Client: My target is a bacterial DUF5615 domain-containing protein, with this sequence: MKFIVDAHFPRRLSKWLNVRGYDSIHTSDLPKGNNTTDIEIIEKSIEETRIVITKDSDFLKYRVVKGEPDNILMVTTGNIINTELIKLFEENFKTITDFFESGKKVIELSNETVIVHS

The starting binder is an 84-residue minibinder: SKKEIRRALRKLLRIFREMAERYGLEEVEEEVEEAEEEDASPEQFKRIGKFFKRMLKRKKPKGVSKNMMRIYFKIFRDLLRRLL

Where do they meet?

Consultant: Binder helices 1 and 4 lie against a target helix carrying L60, K61, V64, V65 and K66. The binder's A8, L12, I75 and L79 supply nonpolar contacts, while its E4 and D78 form salt bridges with target K66 and K61, respectively. Helix 4 also reaches target strands bearing M74, E108 and H117. All structures and binding effects here are predictions, so experiments might show otherwise.

Client: What does M68H do? Binder M68, in helix 4, touches target L60, M74, E108 and H117.

Consultant: It is expected to enhance affinity, and this variant becomes the working design. H68 keeps only the H117 contact, but binder Y72 now rests against and hydrogen-bonds to target H117, and binder R22 bonds to the backbone of target V116. These bonds probably outweigh the lost packing.

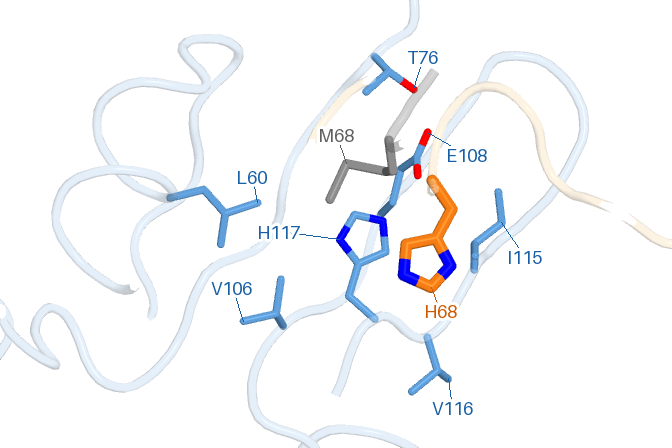
M68H, with the old side chain gray, the new one orange, and target residues including L60, E108, V116 and H117 blue. In every panel, a dashed line is a polar contact in that particular model; a bond that most other predictions lack is treated as absent in the text.

Client: What about Q44E, H68M and D78E together? Q44, in helix 3, has no lasting target contact, H68 touches target H117, and D78 pairs with target K61.

Consultant: Predicted affinity falls. E78 keeps the salt bridge and M68 regains target M74 and E108, but the hydrogen bonds from binder R22 and Y72 disappear. That loss is a likely cause, though the three substitutions are not separated here.

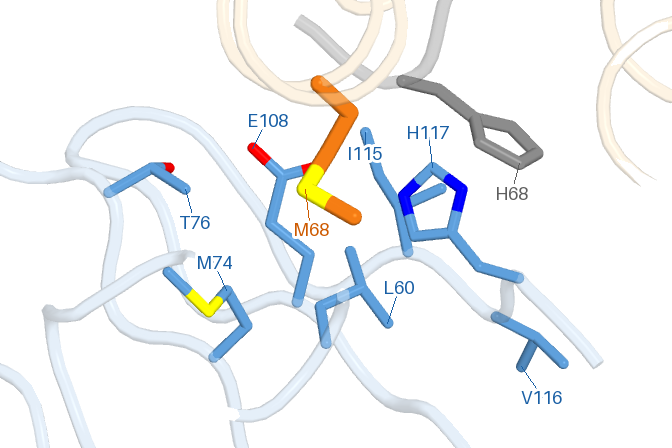
H68M beside target residues including M74, E108 and H117.

Client: And P42I? That helix 3 proline makes no regular contact with the target.

Consultant: This is predicted to destabilize the complex. I42 also stays off the target, yet binder R22 loses its bond to target V116. Replacing a rigid proline may shift the binder's helices.

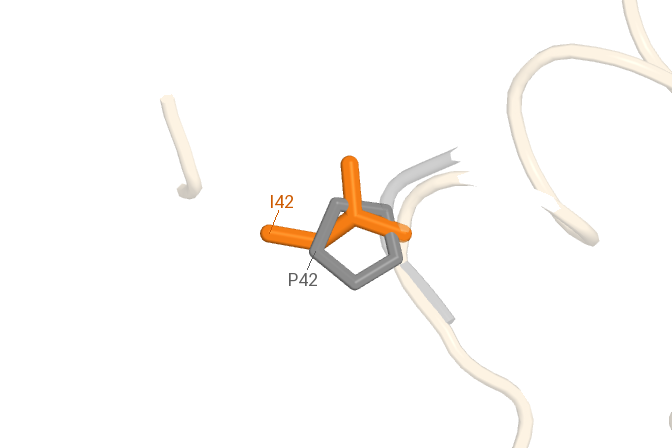
P42I, with no target residue near enough to show.

Client: Suppose I combine R7Y, S65F and Y72N. R7, in helix 1, has no consistent target partner, loop residue S65 touches target I115, and Y72 bonds to target H117.

Consultant: Predicted affinity is far lower, and the binder cannot be placed reliably. Asparagine is probably too short to replace tyrosine against H117, but the two added aromatic rings could also contribute.

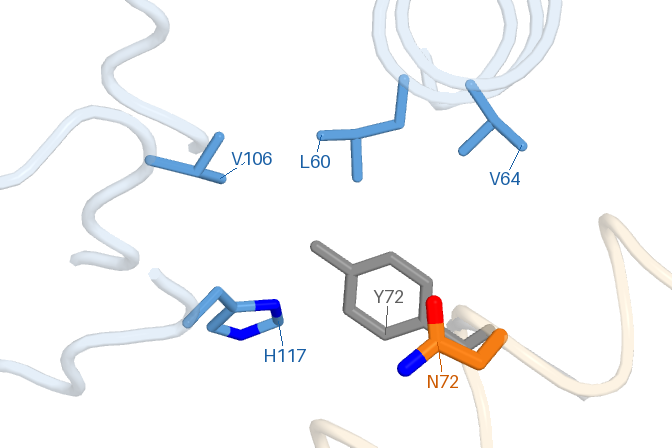
Y72N with target L60, V64, V106 and H117.

Client: How does E26K fare? E26 is in helix 2, without a stable target contact.

Consultant: It is predicted to diminish binding greatly. K26 does not engage the target either. Binder A8 gains contact with target V64, while the R22 bond and the contact between binder L79 and target K61 are lost. Charge reversal may disturb the binder, but the contacts do not explain so large an effect.

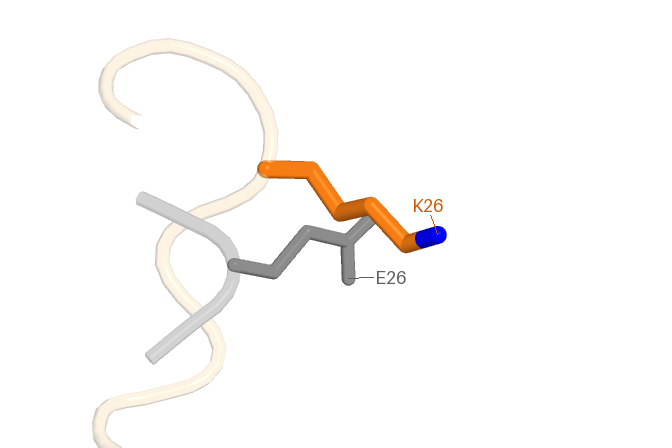
E26K, with no target residue within drawing range.

Client: What happens with V28L and V32L in helix 2, plus P42I? None of these positions has a steady hold on the target.

Consultant: Predicted affinity rises, so all three join H68 in the working design. The contacts are essentially unchanged and offer no explanation. Since P42I alone is unfavorable, the leucines may improve the binder's internal packing, either by themselves or together with I42.

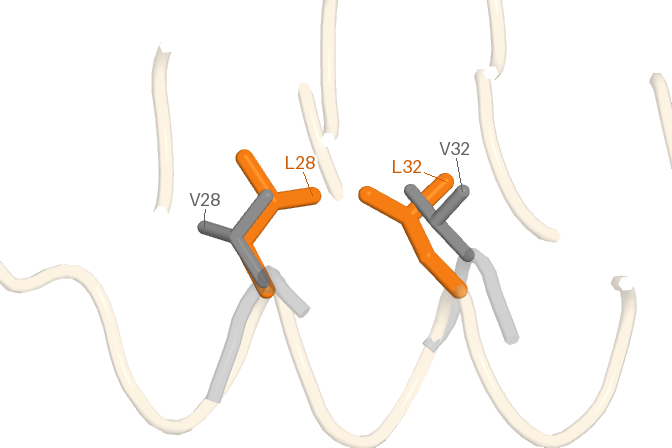
V28L and V32L, with no target residue close enough to appear.

Client: Consider L12W, N67R and I75N. L12 rests on target V64, N67 grazes target T76, E108 and S110, and I75 lies against target L60 and K61.

Consultant: The set is expected to reduce affinity sharply, and no dependable binding arrangement emerges. Tryptophan may crowd V64, and N75 puts a polar amide against nonpolar carbon atoms. Either could matter, as could the long, charged R67.

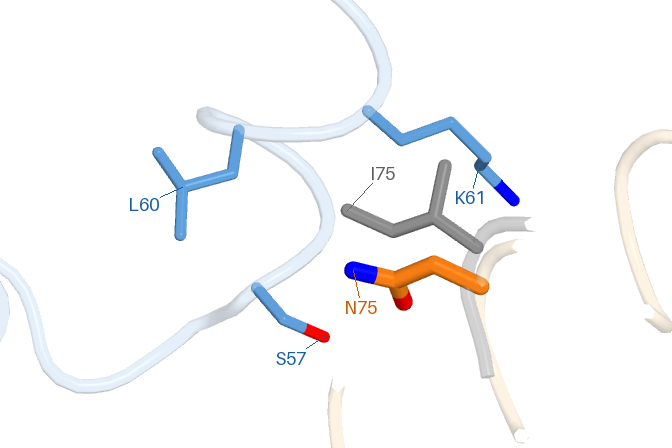
I75N, laid onto the earlier design's pose, with target S57, L60 and K61.

Client: What of R22E, S65N and Y72K? R22 bonds to the backbone of target V116, S65 now only brushes target E108 and I115, and Y72 bonds to target H117.

Consultant: The variant is predicted to destabilize the complex severely, leaving its geometry uncertain. Glutamate cannot donate arginine's hydrogen bond, and lysine lacks tyrosine's ring and hydroxyl, so both links to that target strand are plausibly lost.

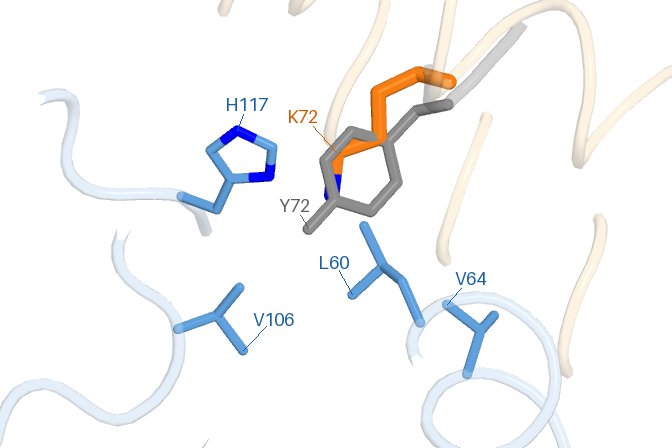
Y72K alongside target L60, V64, V106 and H117.

Client: And H68M on its own, replacing the histidine that touches target H117?

Consultant: Predicted affinity is lower. M68 reaches target L60, M74, E108 and H117, and binder S65 bonds to E108, but binder Y72 loses both its packing and its bond with H117. The R22 bond survives, which suggests that histidine's value lies largely in letting Y72 engage H117.

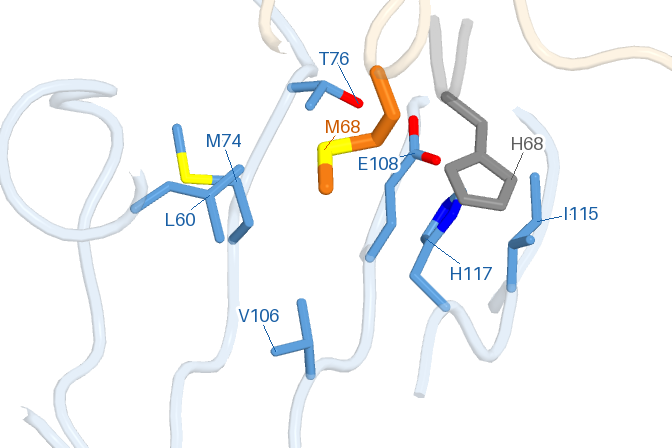
H68M among target residues including L60, M74, E108 and H117.

Client: How about H68N, K74N and D78W, all in helix 4? H68 meets target H117, K74 skims target S57, and D78 pairs with target K61.

Consultant: Predicted affinity falls steeply, with no trustworthy placement of the binder. Tryptophan cannot form the salt bridge and asparagine lacks histidine's ring, so the variant may weaken two parts of the interface at once.

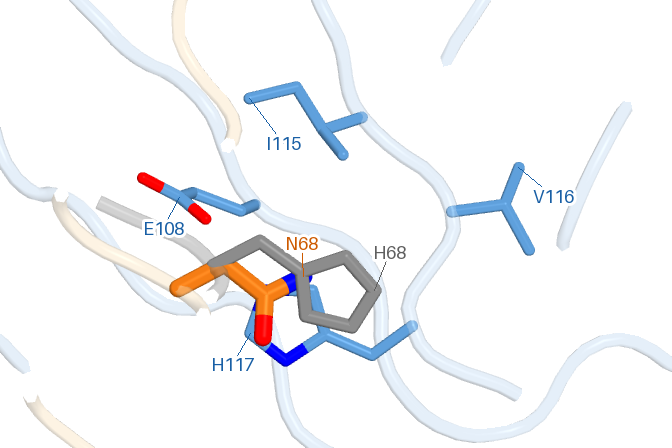
H68N with target E108, I115, V116 and H117.

Client: What does N67A do? That helix 4 asparagine lightly touches target T76, E108 and S110.

Consultant: It is expected to reduce affinity. A67 grazes target E108 and I115, while binder H68 gains target I115 and binder Y72 gains target L60. Those added contacts do not explain the decline, but asparagine may suit its polar neighbors better than alanine does.

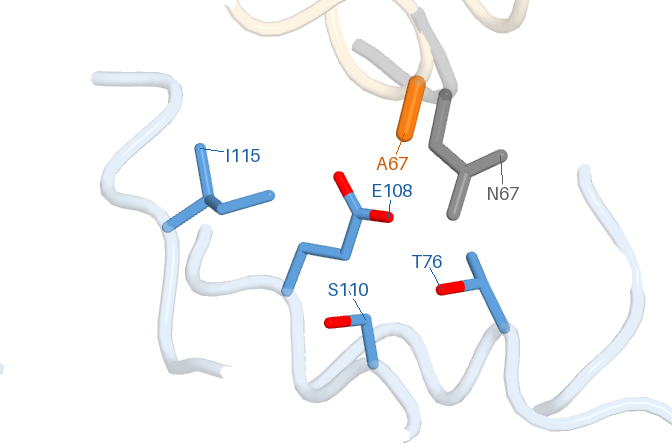
N67A near target T76, E108, S110 and I115.

Client: And F51K, at a helix 3 position with no persistent target contact?

Consultant: Predicted affinity is about the same, and the working design keeps F51. Lysine makes no lasting target contact either, and the interface is unaltered, which probably accounts for the tolerance.

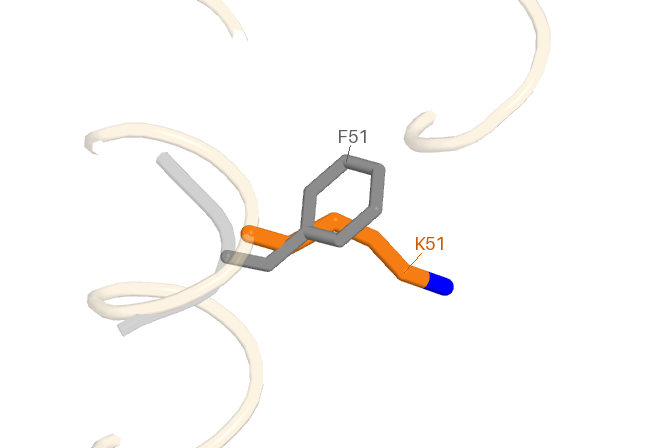
F51K, with no target residue near enough to draw.

Client: What about I71E, Y72L and I75L? I71 loosely borders target S57, L60, M74, T76, E108 and H117. Y72 bonds to target H117, and I75 covers target L60 and K61.

Consultant: Together they are predicted to diminish binding greatly, and the bound arrangement is unclear. L72 cannot make tyrosine's hydrogen bond, E71 may be repelled by target E108, and L75 changes shape while staying nonpolar. Their shares cannot be separated.

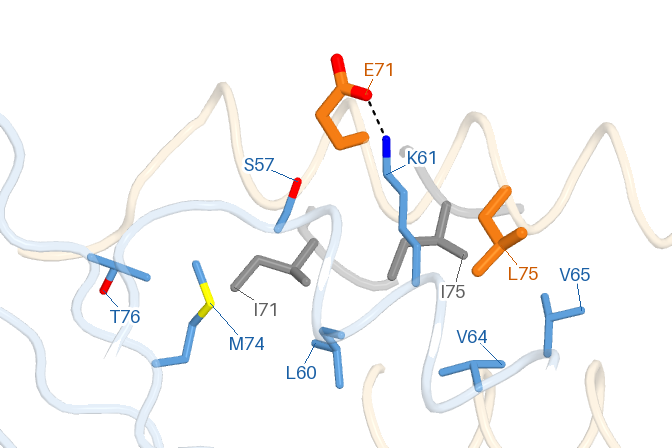
I75L and I71E with target residues including S57, L60, K61 and M74.

Client: Suppose I use S65V, I71T and I75S. S65 brushes target E108 and I115, I71 skirts the patch around target L60 and M74, and I75 sits on L60 and K61.

Consultant: Predicted affinity is much lower, and no convincing docked structure results. Replacing both isoleucines with smaller, polar residues probably strips helix 4 of nonpolar surface facing L60, though S65V may contribute.

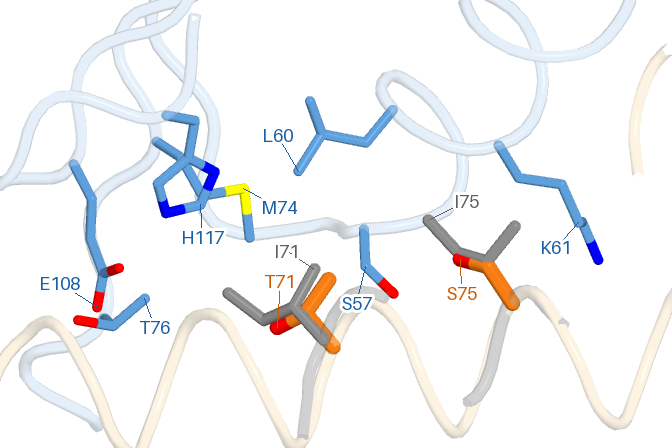
I71T and I75S, laid onto the earlier design's pose, with target residues including S57, L60, K61 and M74.

Client: How do K46E, N67A and H68M fare? K46, in helix 3, has no regular target partner, N67 grazes target T76, E108 and S110, and H68 touches target H117.

Consultant: They are predicted to destabilize the complex. E46 stays off the target, A67 contacts T76, and M68 recovers its broad packing, but binder R22 and Y72 lose their hydrogen bonds. N67A and H68M are each unfavorable alone, so K46E need not be responsible.

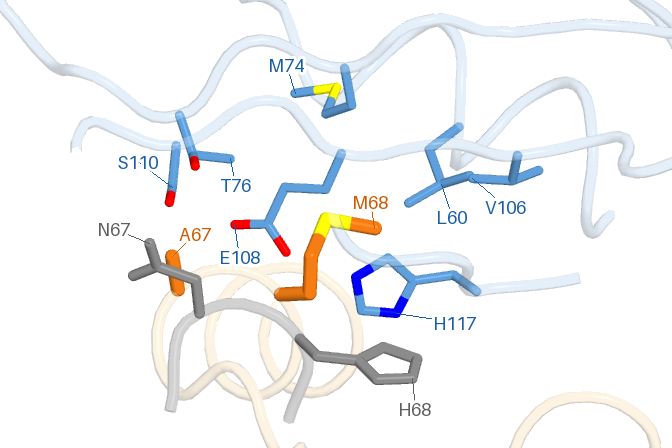
H68M and N67A with target residues including M74, T76, E108 and H117.

Client: What about R22A, at the helix 1 arginine that bonds to the backbone of target V116?

Consultant: Predicted affinity falls. A22 has no lasting target contact, and binder K11 stops packing against target V64, although binder H68 gains target I115. This single substitution supports the idea that arginine's reach and hydrogen bond are useful.

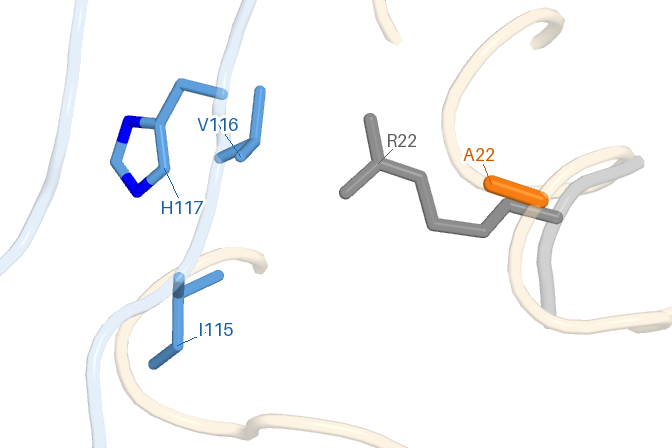
R22A with target I115, V116 and H117.

Client: And E31V, A35E and H68F? E31 and A35, in helix 2, have no consistent target contacts, while H68 rests on target H117.

Consultant: This variant is expected to reduce affinity markedly. V31 and E35 remain off the target. F68 spreads across target L60, M74, T76, V106, E108 and H117, but binder Y72 loses H117 and binder L79 loses target K61. Like methionine, phenylalanine may displace Y72, though the helix 2 substitutions could add to the damage.

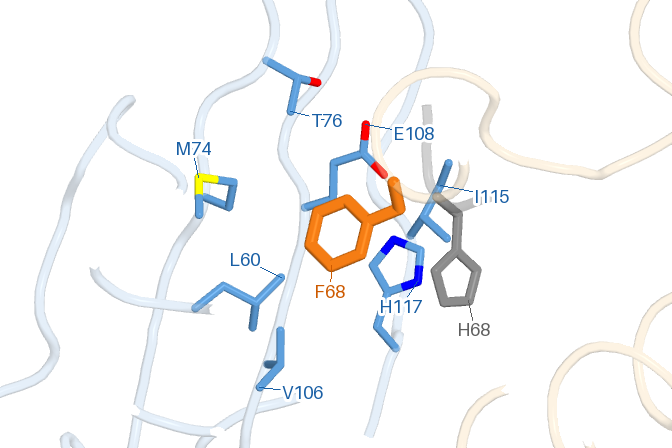
H68F amid target residues including L60, M74, V106 and H117.

Client: Which design comes out best overall?

Consultant: The working design with V28L, V32L, P42I and M68H. Its predicted affinity is far higher than the starting binder's, and its interface is modelled with confidence. Its sequence is: SKKEIRRALRKLLRIFREMAERYGLEELEEELEEAEEEDASIEQFKRIGKFFKRMLKRKKPKGVSKNHMRIYFKIFRDLLRRLL

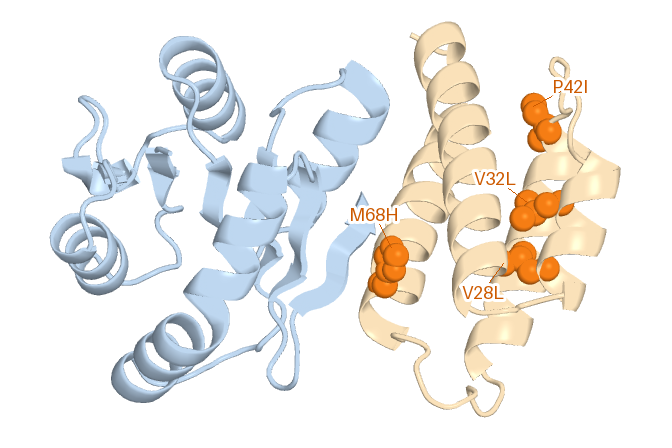
The whole final complex, with the target pale blue, the binder pale orange, and the side chains of V28L, V32L, P42I and M68H as orange spheres.

Client: So what does this target want from a binder?

Consultant: Along the target helix, the predictions favor nonpolar binder residues A8, L12, I75 and L79 against target L60, K61, V64 and V65. Around them, binder K11 bonds to the V64 backbone, and acidic E4 and D78 pair with target K66 and K61. Support for these comes from modelled contacts and, for some, combined substitutions, so their individual weights are uncertain.

At the target strands, the predictions favor specific polar contacts: binder R22 reaching the V116 backbone, H68 and Y72 both meeting H117, and asparagine over alanine at binder position 67. They disfavor methionine or phenylalanine at 68, which touch more of the target but come with loss of the Y72 bond, and they disfavor the combinations that replace Y72 or make I71 and I75 polar. Away from the interface, they favor keeping binder E26 and taking L28, L32 and I42 as a set.